Side-chain choices in a minibinder against a bacterial nucleotidyltransferase

The target is a bacterial polymerase beta nucleotidyltransferase domain-containing protein, with this sequence: MSSDHFDIAGIEKQYTKKILALFKNMPAGTSLILFGSRAKGNYREGSDIDLAIKGSGVTLDQRTQWLAEYENLFLPWKLDLVIYELTESQNLKEHIDRVGKQLLRW

The starting design is a 76-residue minibinder: SEIARLIRALAPAINEVVDLLEEEPTERGKALIREYRRVLRSGDYSEAELRRLYEEMREYVEEERAVLAAERAAAQ

Predicted complex (target, then binder):
Amino acid sequence: MSSDHFDIAGIEKQYTKKILALFKNMPAGTSLILFGSRAKGNYREGSDIDLAIKGSGVTLDQRTQWLAEYENLFLPWKLDLVIYELTESQNLKEHIDRVGKQLLRW
Amino acid sequence: SEIARLIRALAPAINEVVDLLEEEPTERGKALIREYRRVLRSGDYSEAELRRLYEEMREYVEEERAVLAAERAAAQ
Repeated sequence: MSSDHFDIAGIEKQYTKKILALFKNMPAGTSLILFGSRAKGNYREGSDIDLAIKGSGVTLDQRTQWLAEYENLFLPWKLDLVIYELTESQNLKEHIDRVGKQLLRW
Repeated sequence: SEIARLIRALAPAINEVVDLLEEEPTERGKALIREYRRVLRSGDYSEAELRRLYEEMREYVEEERAVLAAERAAAQ
């Protein structure tokens, strides 16, 4: 018996499905990665949902659109969305590489 | 602790608010989502703040469910 193993720690499955549905039709080779406290397991009830997108061709305009669509879900957590290839913080990239959990791969 | 108890009660309460907003968006419900985010993201909340937030969410849920039930009855 298979089950859905793509979880965001502390987030109900029904809301996780809504979040993942925002990122449809991505180019092959693109990954959606959970990082931050929910990936490390030390989150609090009000912790942000920290997601990174790895893949070529992802733009800041797309990030803006995804964040706007997320806000229309009226979920109680803030989404922090990072485009890995456009991030200049080496510390953030190292954190994502160290603790990141892949939620989806296209 | 009482704060921990309140936080545990807040989680299902906010889920009810989210579900009602999906069915019918309201400015009251949206404001509750924003307040929940503000209070819970801070990590520096008081028992009184959590109780007030919980009470406001319960009141909204009770009133909005009554509105939706009346609307369904009128549509039958």

On the target, the site includes helical residues Y15, K18, Y70 and E71 and loop residues G10, E12, R44, E45, G46, D48 and F74 through K78. The ring-bearing Y15, F74, P76 and W77 offer largely nonpolar surface among the charged groups. The binder faces them with its first and second helices.

Every structure and outcome here is computed, and none comes from a measurement. Each variant is made from, and compared with, the best design so far, called the reference. Substitutions are always in the binder.

Problem. Binder Y36, in the second helix, hydrogen-bonds to target E45 and rests against target P76. How does Y36F fare against the starting design?

Solution. It ranks far lower, and the prediction cannot place the binder with confidence. Phenylalanine keeps the ring but lacks the hydroxyl, so the bond to E45 may help seat this design. Without a reliable pose, that explanation is tentative.

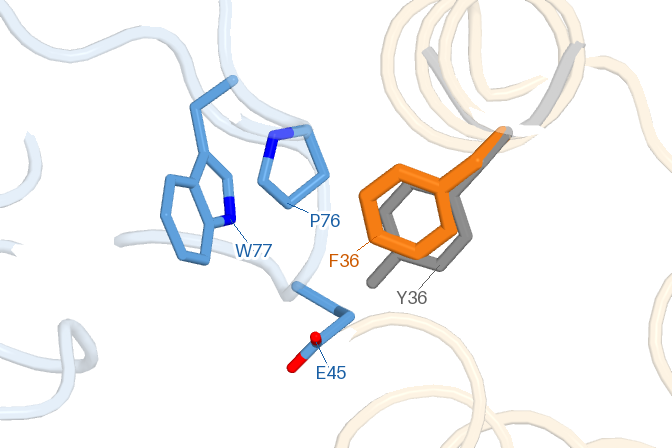
Y36F laid onto the earlier design's pose near target E45, P76 and W77, with the old side chain gray, the new one orange and target residues blue. Each close-up shows one of several predicted models, with close polar atoms joined by dashes; the description keeps to bonds found in a majority of the models.

Problem. Y36H puts a smaller, polar ring in place of the same tyrosine beside target E45 and P76. What is the effect?

Solution. The predicted loss is large, again with no dependable binding geometry. Histidine can form hydrogen bonds, but it is shorter than tyrosine and may be unable to reach E45. The starting design remains the reference.

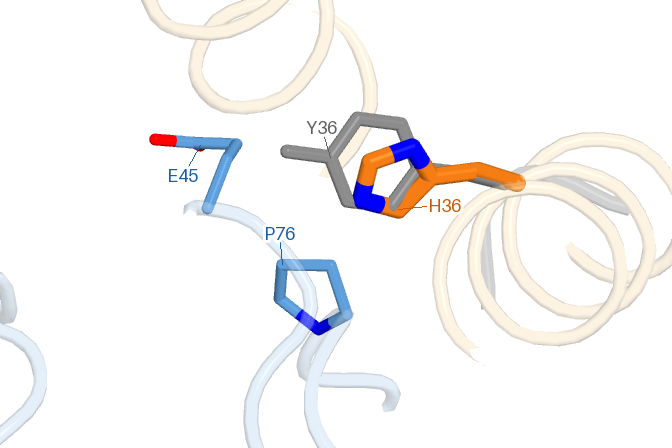
Y36H laid onto the earlier design's pose, with target E45 and P76.

Problem. Binder A11, in the first helix, only grazes target E45. What does A11K do?

Solution. Predicted affinity is higher. The lysine lies along E45, forms a salt bridge with it and hydrogen-bonds to the backbone of target G10. A long, positive side chain probably suits this spot because it reaches acceptors that alanine cannot use. A11K is carried forward as the new reference.

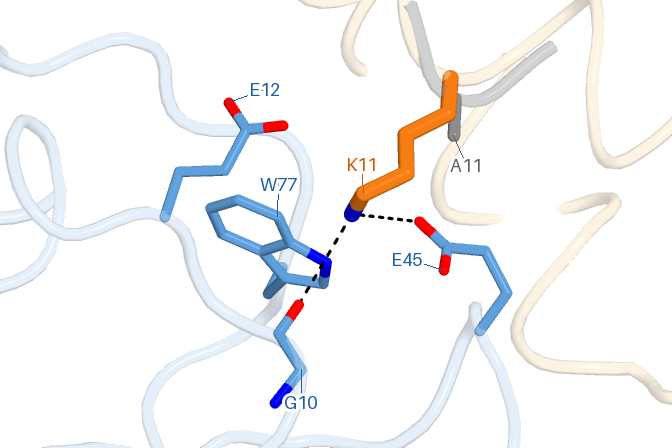
A11K with target G10, E12, E45 and W77.

Problem. Binder K30, in the second helix, leans on target F74. How does K30W compare?

Solution. It comes out behind in the prediction. Tryptophan also touches F74 but finds no new partner, while binder R37 loses its hydrogen bond to the backbone of target W77. The bulky ring may shift the helix enough to disturb that bond.

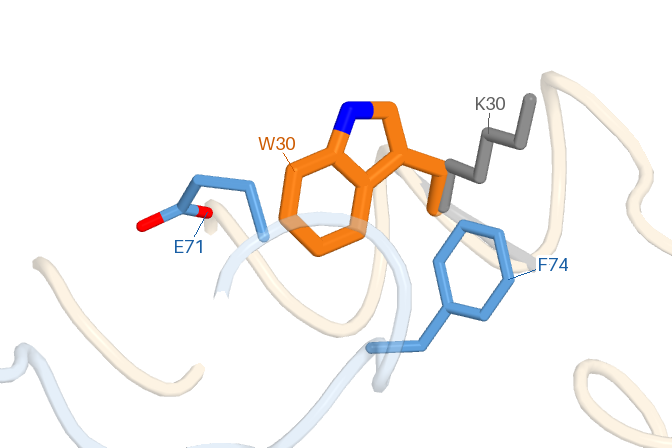
K30W with target E71 and F74.

Problem. Binder R37, in the second helix, forms a salt bridge with target E71, hydrogen-bonds to the backbone of L75 and W77, and lies against P76 and W77. What follows from R37I?

Solution. The calculation strongly disfavors it and yields no trustworthy pose. Isoleucine is short, branched and nonpolar, so it can supply neither the charge nor the side-chain hydrogen bonds that probably fasten arginine to this loop.

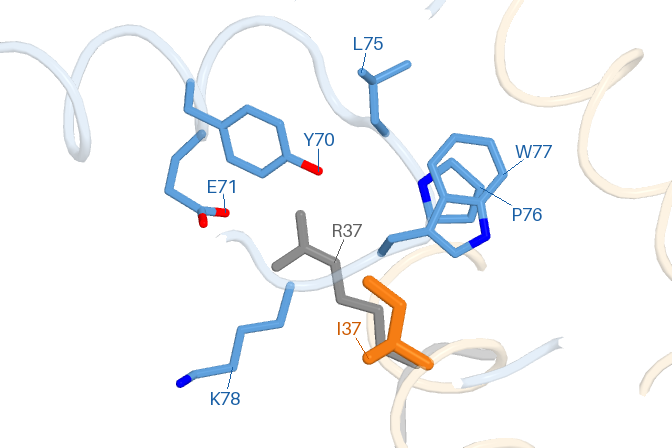
R37I laid onto the earlier design's pose, with target Y70, E71 and L75 through K78.

Problem. Binder R41, in the second helix, makes a backbone hydrogen bond to target R44 and a salt bridge with D48, and it touches the similarly charged K78. How does R41E rank?

Solution. It ranks far lower. The bond to R44 survives, but glutamate now places a negative charge near D48 and no longer touches K78. Binder R37 also loses its hydrogen bond and packing with target W77. Pairing with D48 appears to matter more than escaping the positive charge of K78.

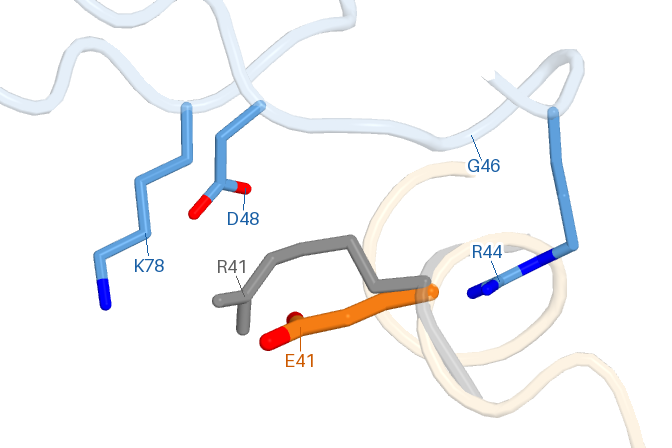
R41E with target R44, G46, D48 and K78.

Problem. In the reference, binder L40 of the second helix sits against target E45. What happens with L40F?

Solution. The result is a predicted loss. Phenylalanine keeps the E45 contact and makes a backbone hydrogen bond to target R44, but binder K11 no longer lies along E45. The larger ring may crowd the space around that glutamate.

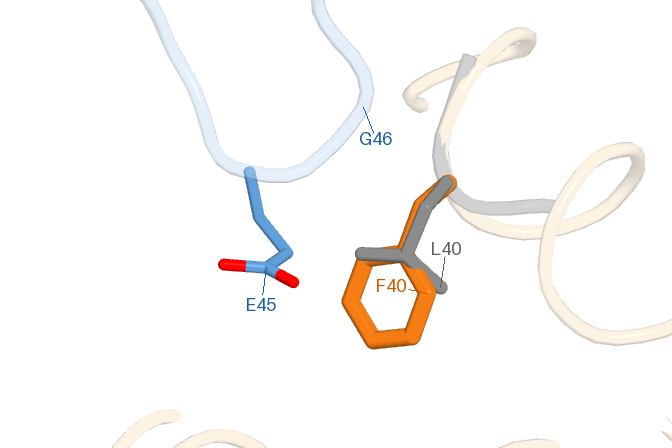
L40F with target E45 and G46.

Problem. L40P replaces the same leucine next to target E45 with proline. Where does this variant land?

Solution. It comes out far behind in the prediction. Proline touches target G46 instead of E45. Binder R37 loses its packing with target W77, and binder R41 loses its bond to R44 and its contact with K78. Proline lacks a backbone NH and probably distorts the helix that presents both arginines.

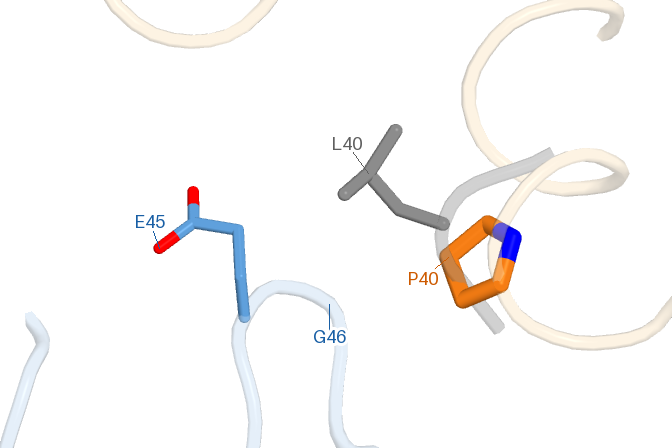
L40P with target E45 and G46.

Problem. R37F offers an aromatic ring where the binder's arginine engages target E71 and the L75 to W77 loop. What is the outcome?

Solution. Predicted affinity is far lower, and the binder's placement is uncertain. A ring could in principle stack with P76 or W77, but like isoleucine it cannot pair with E71 or the backbone carbonyls. Nonpolar bulk seems a poor substitute for those interactions.

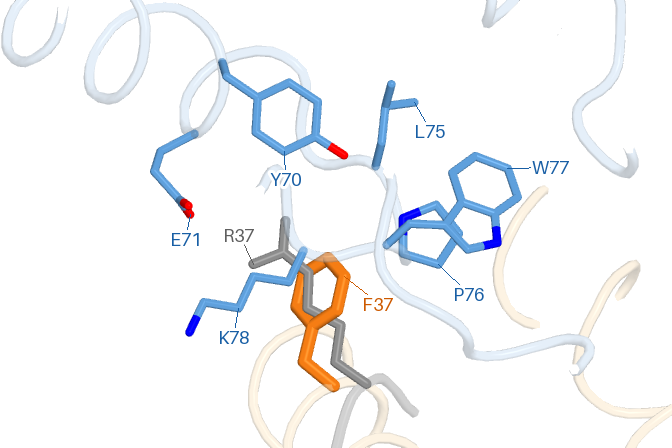
R37F with target Y70, E71 and L75 through K78.

Problem. Binder K11 lies along target E45, forms a salt bridge with it and hydrogen-bonds to the G10 backbone. How does K11Y do?

Solution. The calculation disfavors it. Tyrosine keeps a bond to G10 and touches target W77, but it gives up E45, and binder Y36 loses its own hydrogen bond to that residue. The aromatic contact apparently does not repay these losses.

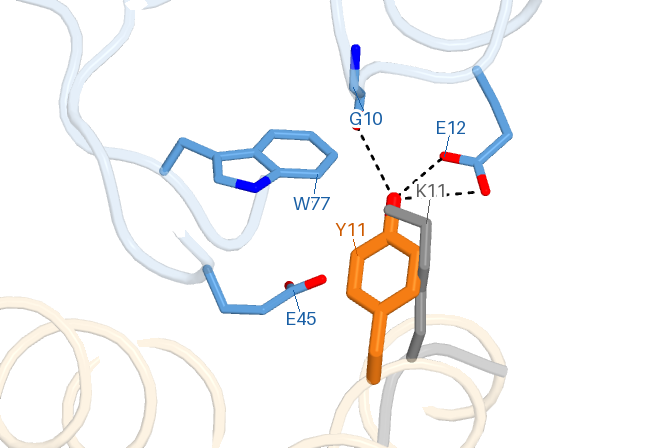
K11Y with target G10, E12, E45 and W77.

Problem. Binder P25, in the loop after the first helix, touches target F74. What does P25W change?

Solution. The variant ranks lower, even though tryptophan keeps the F74 contact and adds one with target N72. The contacts do not explain this result. One possibility is that proline's rigidity helps shape the binder's loop.

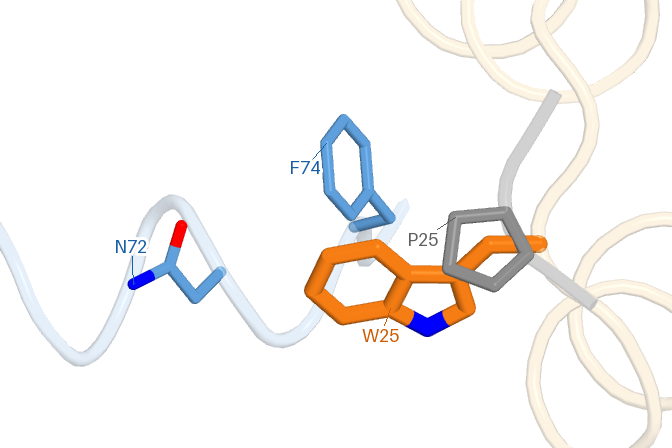
P25W with target N72 and F74.

Problem. Binder L21, in the first helix, presses against target F74. How does L21A fare?

Solution. It gives a predicted loss. Alanine makes no lasting contact with the target, although binder I33 now touches target P76. Leucine's length is probably needed to help cover the hydrophobic ring of F74.

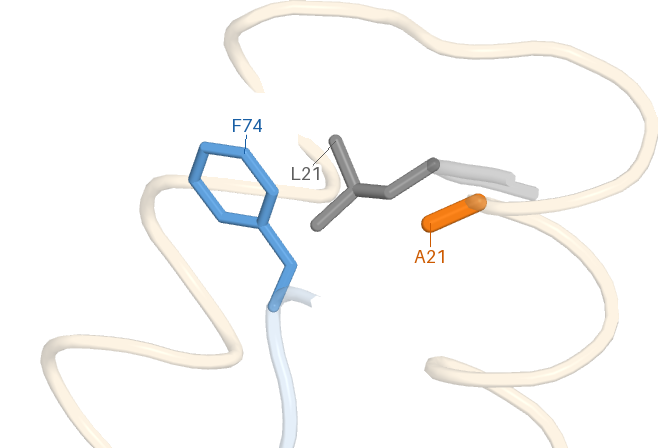
L21A with target F74.

Problem. K11M puts an uncharged chain of similar length where the binder's lysine meets target G10 and E45. What results?

Solution. Predicted affinity is lower. Methionine still lies against E45 but makes neither the salt bridge nor the G10 bond. Binder N15 gains a hydrogen bond to target Y15, while binder V18 loses P76 and binder Y36 loses its E45 bond. Both methionine and tyrosine trail lysine, which suggests that positive charge matters here.

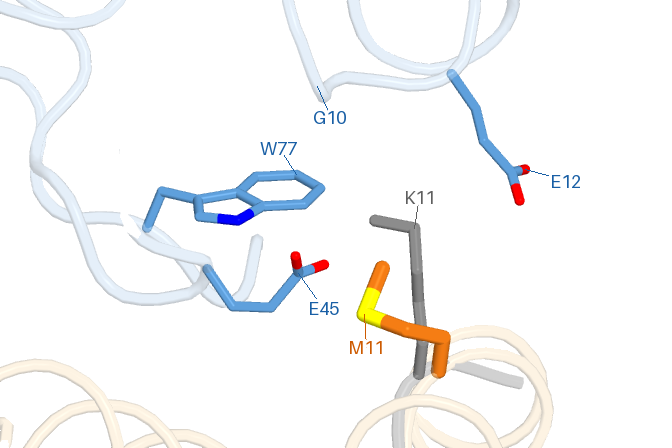
K11M with target G10, E12, E45 and W77.

Problem. Binder I14, in the first helix, rests on target P76. How does the isomeric substitution I14L compare?

Solution. The predicted loss is large. Leucine still touches P76, and binder N15 gains a hydrogen bond to target Y15. However, binder V18 loses P76, and binder K11 and R37 lose their bonds to the backbone of target G10 and W77, respectively. Isoleucine's branching may set a close fit on which both helices depend.

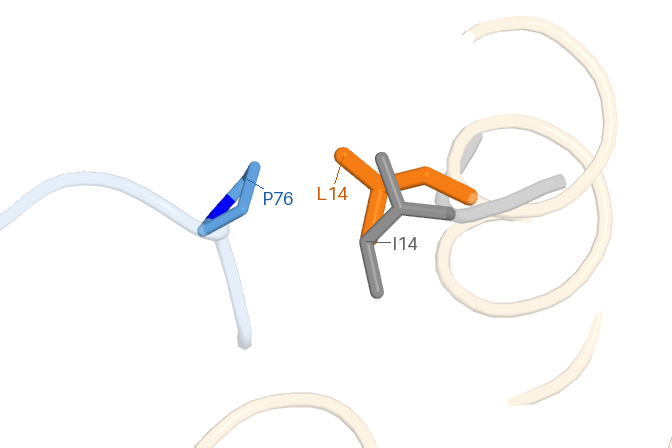
I14L with target P76.

Problem. Binder I7, early in the first helix, touches target E45. What does the calculation make of I7R?

Solution. It comes out behind. Arginine forms a salt bridge with E45, and binder N15 gains a hydrogen bond to target Y15, but binder K11 loses its G10 bond and its packing along E45. The two positive side chains may compete for the same glutamate.

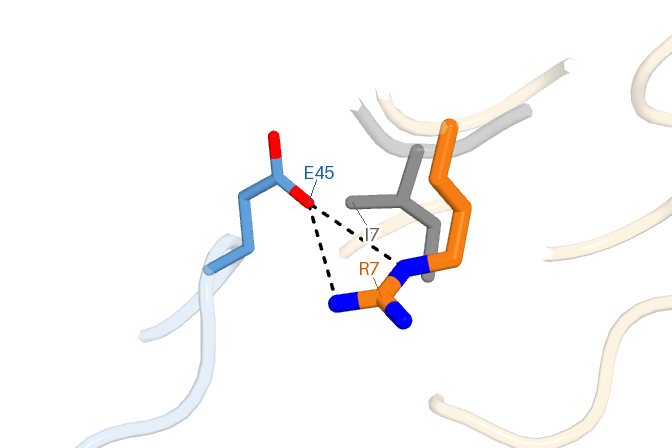
I7R with target E45.

Problem. Binder N15, in the first helix, hydrogen-bonds to target E12, touches target Y15 and makes a backbone hydrogen bond to it. How does N15L rank?

Solution. It ranks higher. Leucine gives up those bonds and nestles among target Y15, P76 and W77, where burying nonpolar surface probably outweighs the polar losses. Binder L40 loses its E45 contact and binder Y36 its E45 hydrogen bond, so that bond is not essential in every setting. N15L joins A11K in the new reference.

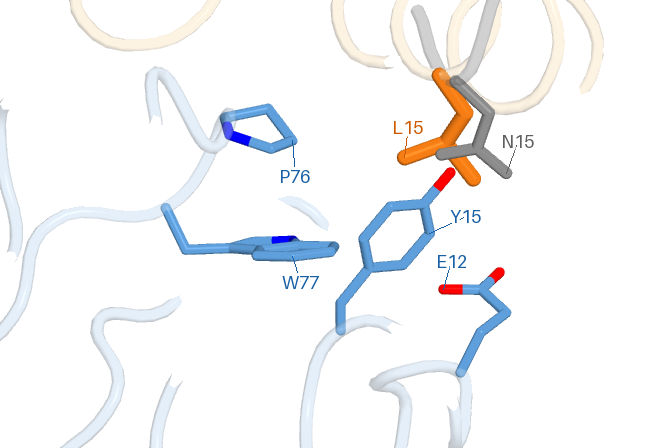
N15L with target E12, Y15, P76 and W77.

Problem. In this reference, binder R37 still engages target E71, L75, P76 and W77. What does R37Y, with a ring and a hydroxyl, do?

Solution. It is strongly disfavored by the calculation. Tyrosine touches target K78 and keeps none of arginine's contacts. Binder L40 regains E45, but binder I33 loses F74 and binder R41 loses its packing with K78. A neutral hydroxyl apparently cannot replace arginine's charge and spread of hydrogen-bond donors.

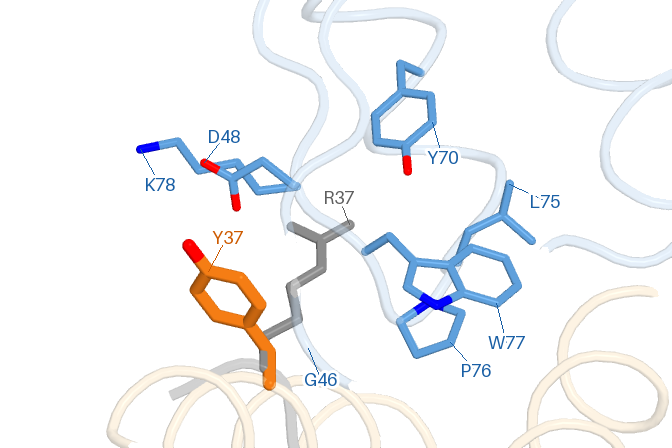
R37Y with target G46, D48, Y70 and L75 through K78.

The best design overall is A11K/N15L, which ranks far higher than the start and has a confidently predicted interface: SEIARLIRALKPAILEVVDLLEEEPTERGKALIREYRRVLRSGDYSEAELRRLYEEMREYVEEERAVLAAERAAAQ

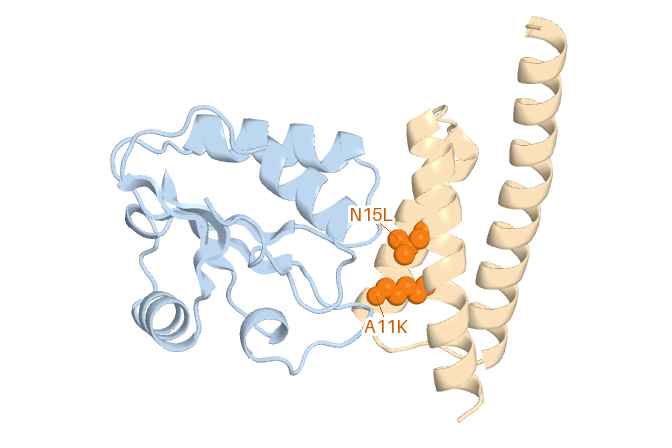
The whole final complex, with the target pale blue, the binder pale orange and the side chains that differ from the start as orange spheres.

For this target, the predictions favor a nonpolar center flanked by well-placed positive charges. In the center, they favor binder L15 against target Y15, P76 and W77, isoleucine specifically at binder position 14 against P76, and L21 against F74. Binder V18 and I33 add nonpolar contacts, while binder D19 and E22 pair with target Y15 and K18, though these positions were not varied.

Among the charges, the predictions favor binder R37 for target E71 and the L75 and W77 backbone, R41 for D48, and K11 for E45 and the G10 backbone. In the final model, K11 also forms a salt bridge with target E12. Tyrosine is preferred at binder position 36, beside target P76, although its hydrogen bond to E45 can be lost.

The predictions disfavor uncharged replacements for K11 or R37, an acid facing target D48, an arginine at position 7 alongside K11, and proline within the second helix at position 40. They also disfavor trimming L21 to alanine and adding large rings at binder positions 25, 30 or 40. Throughout, a new contact needs to be weighed against the ones it displaces.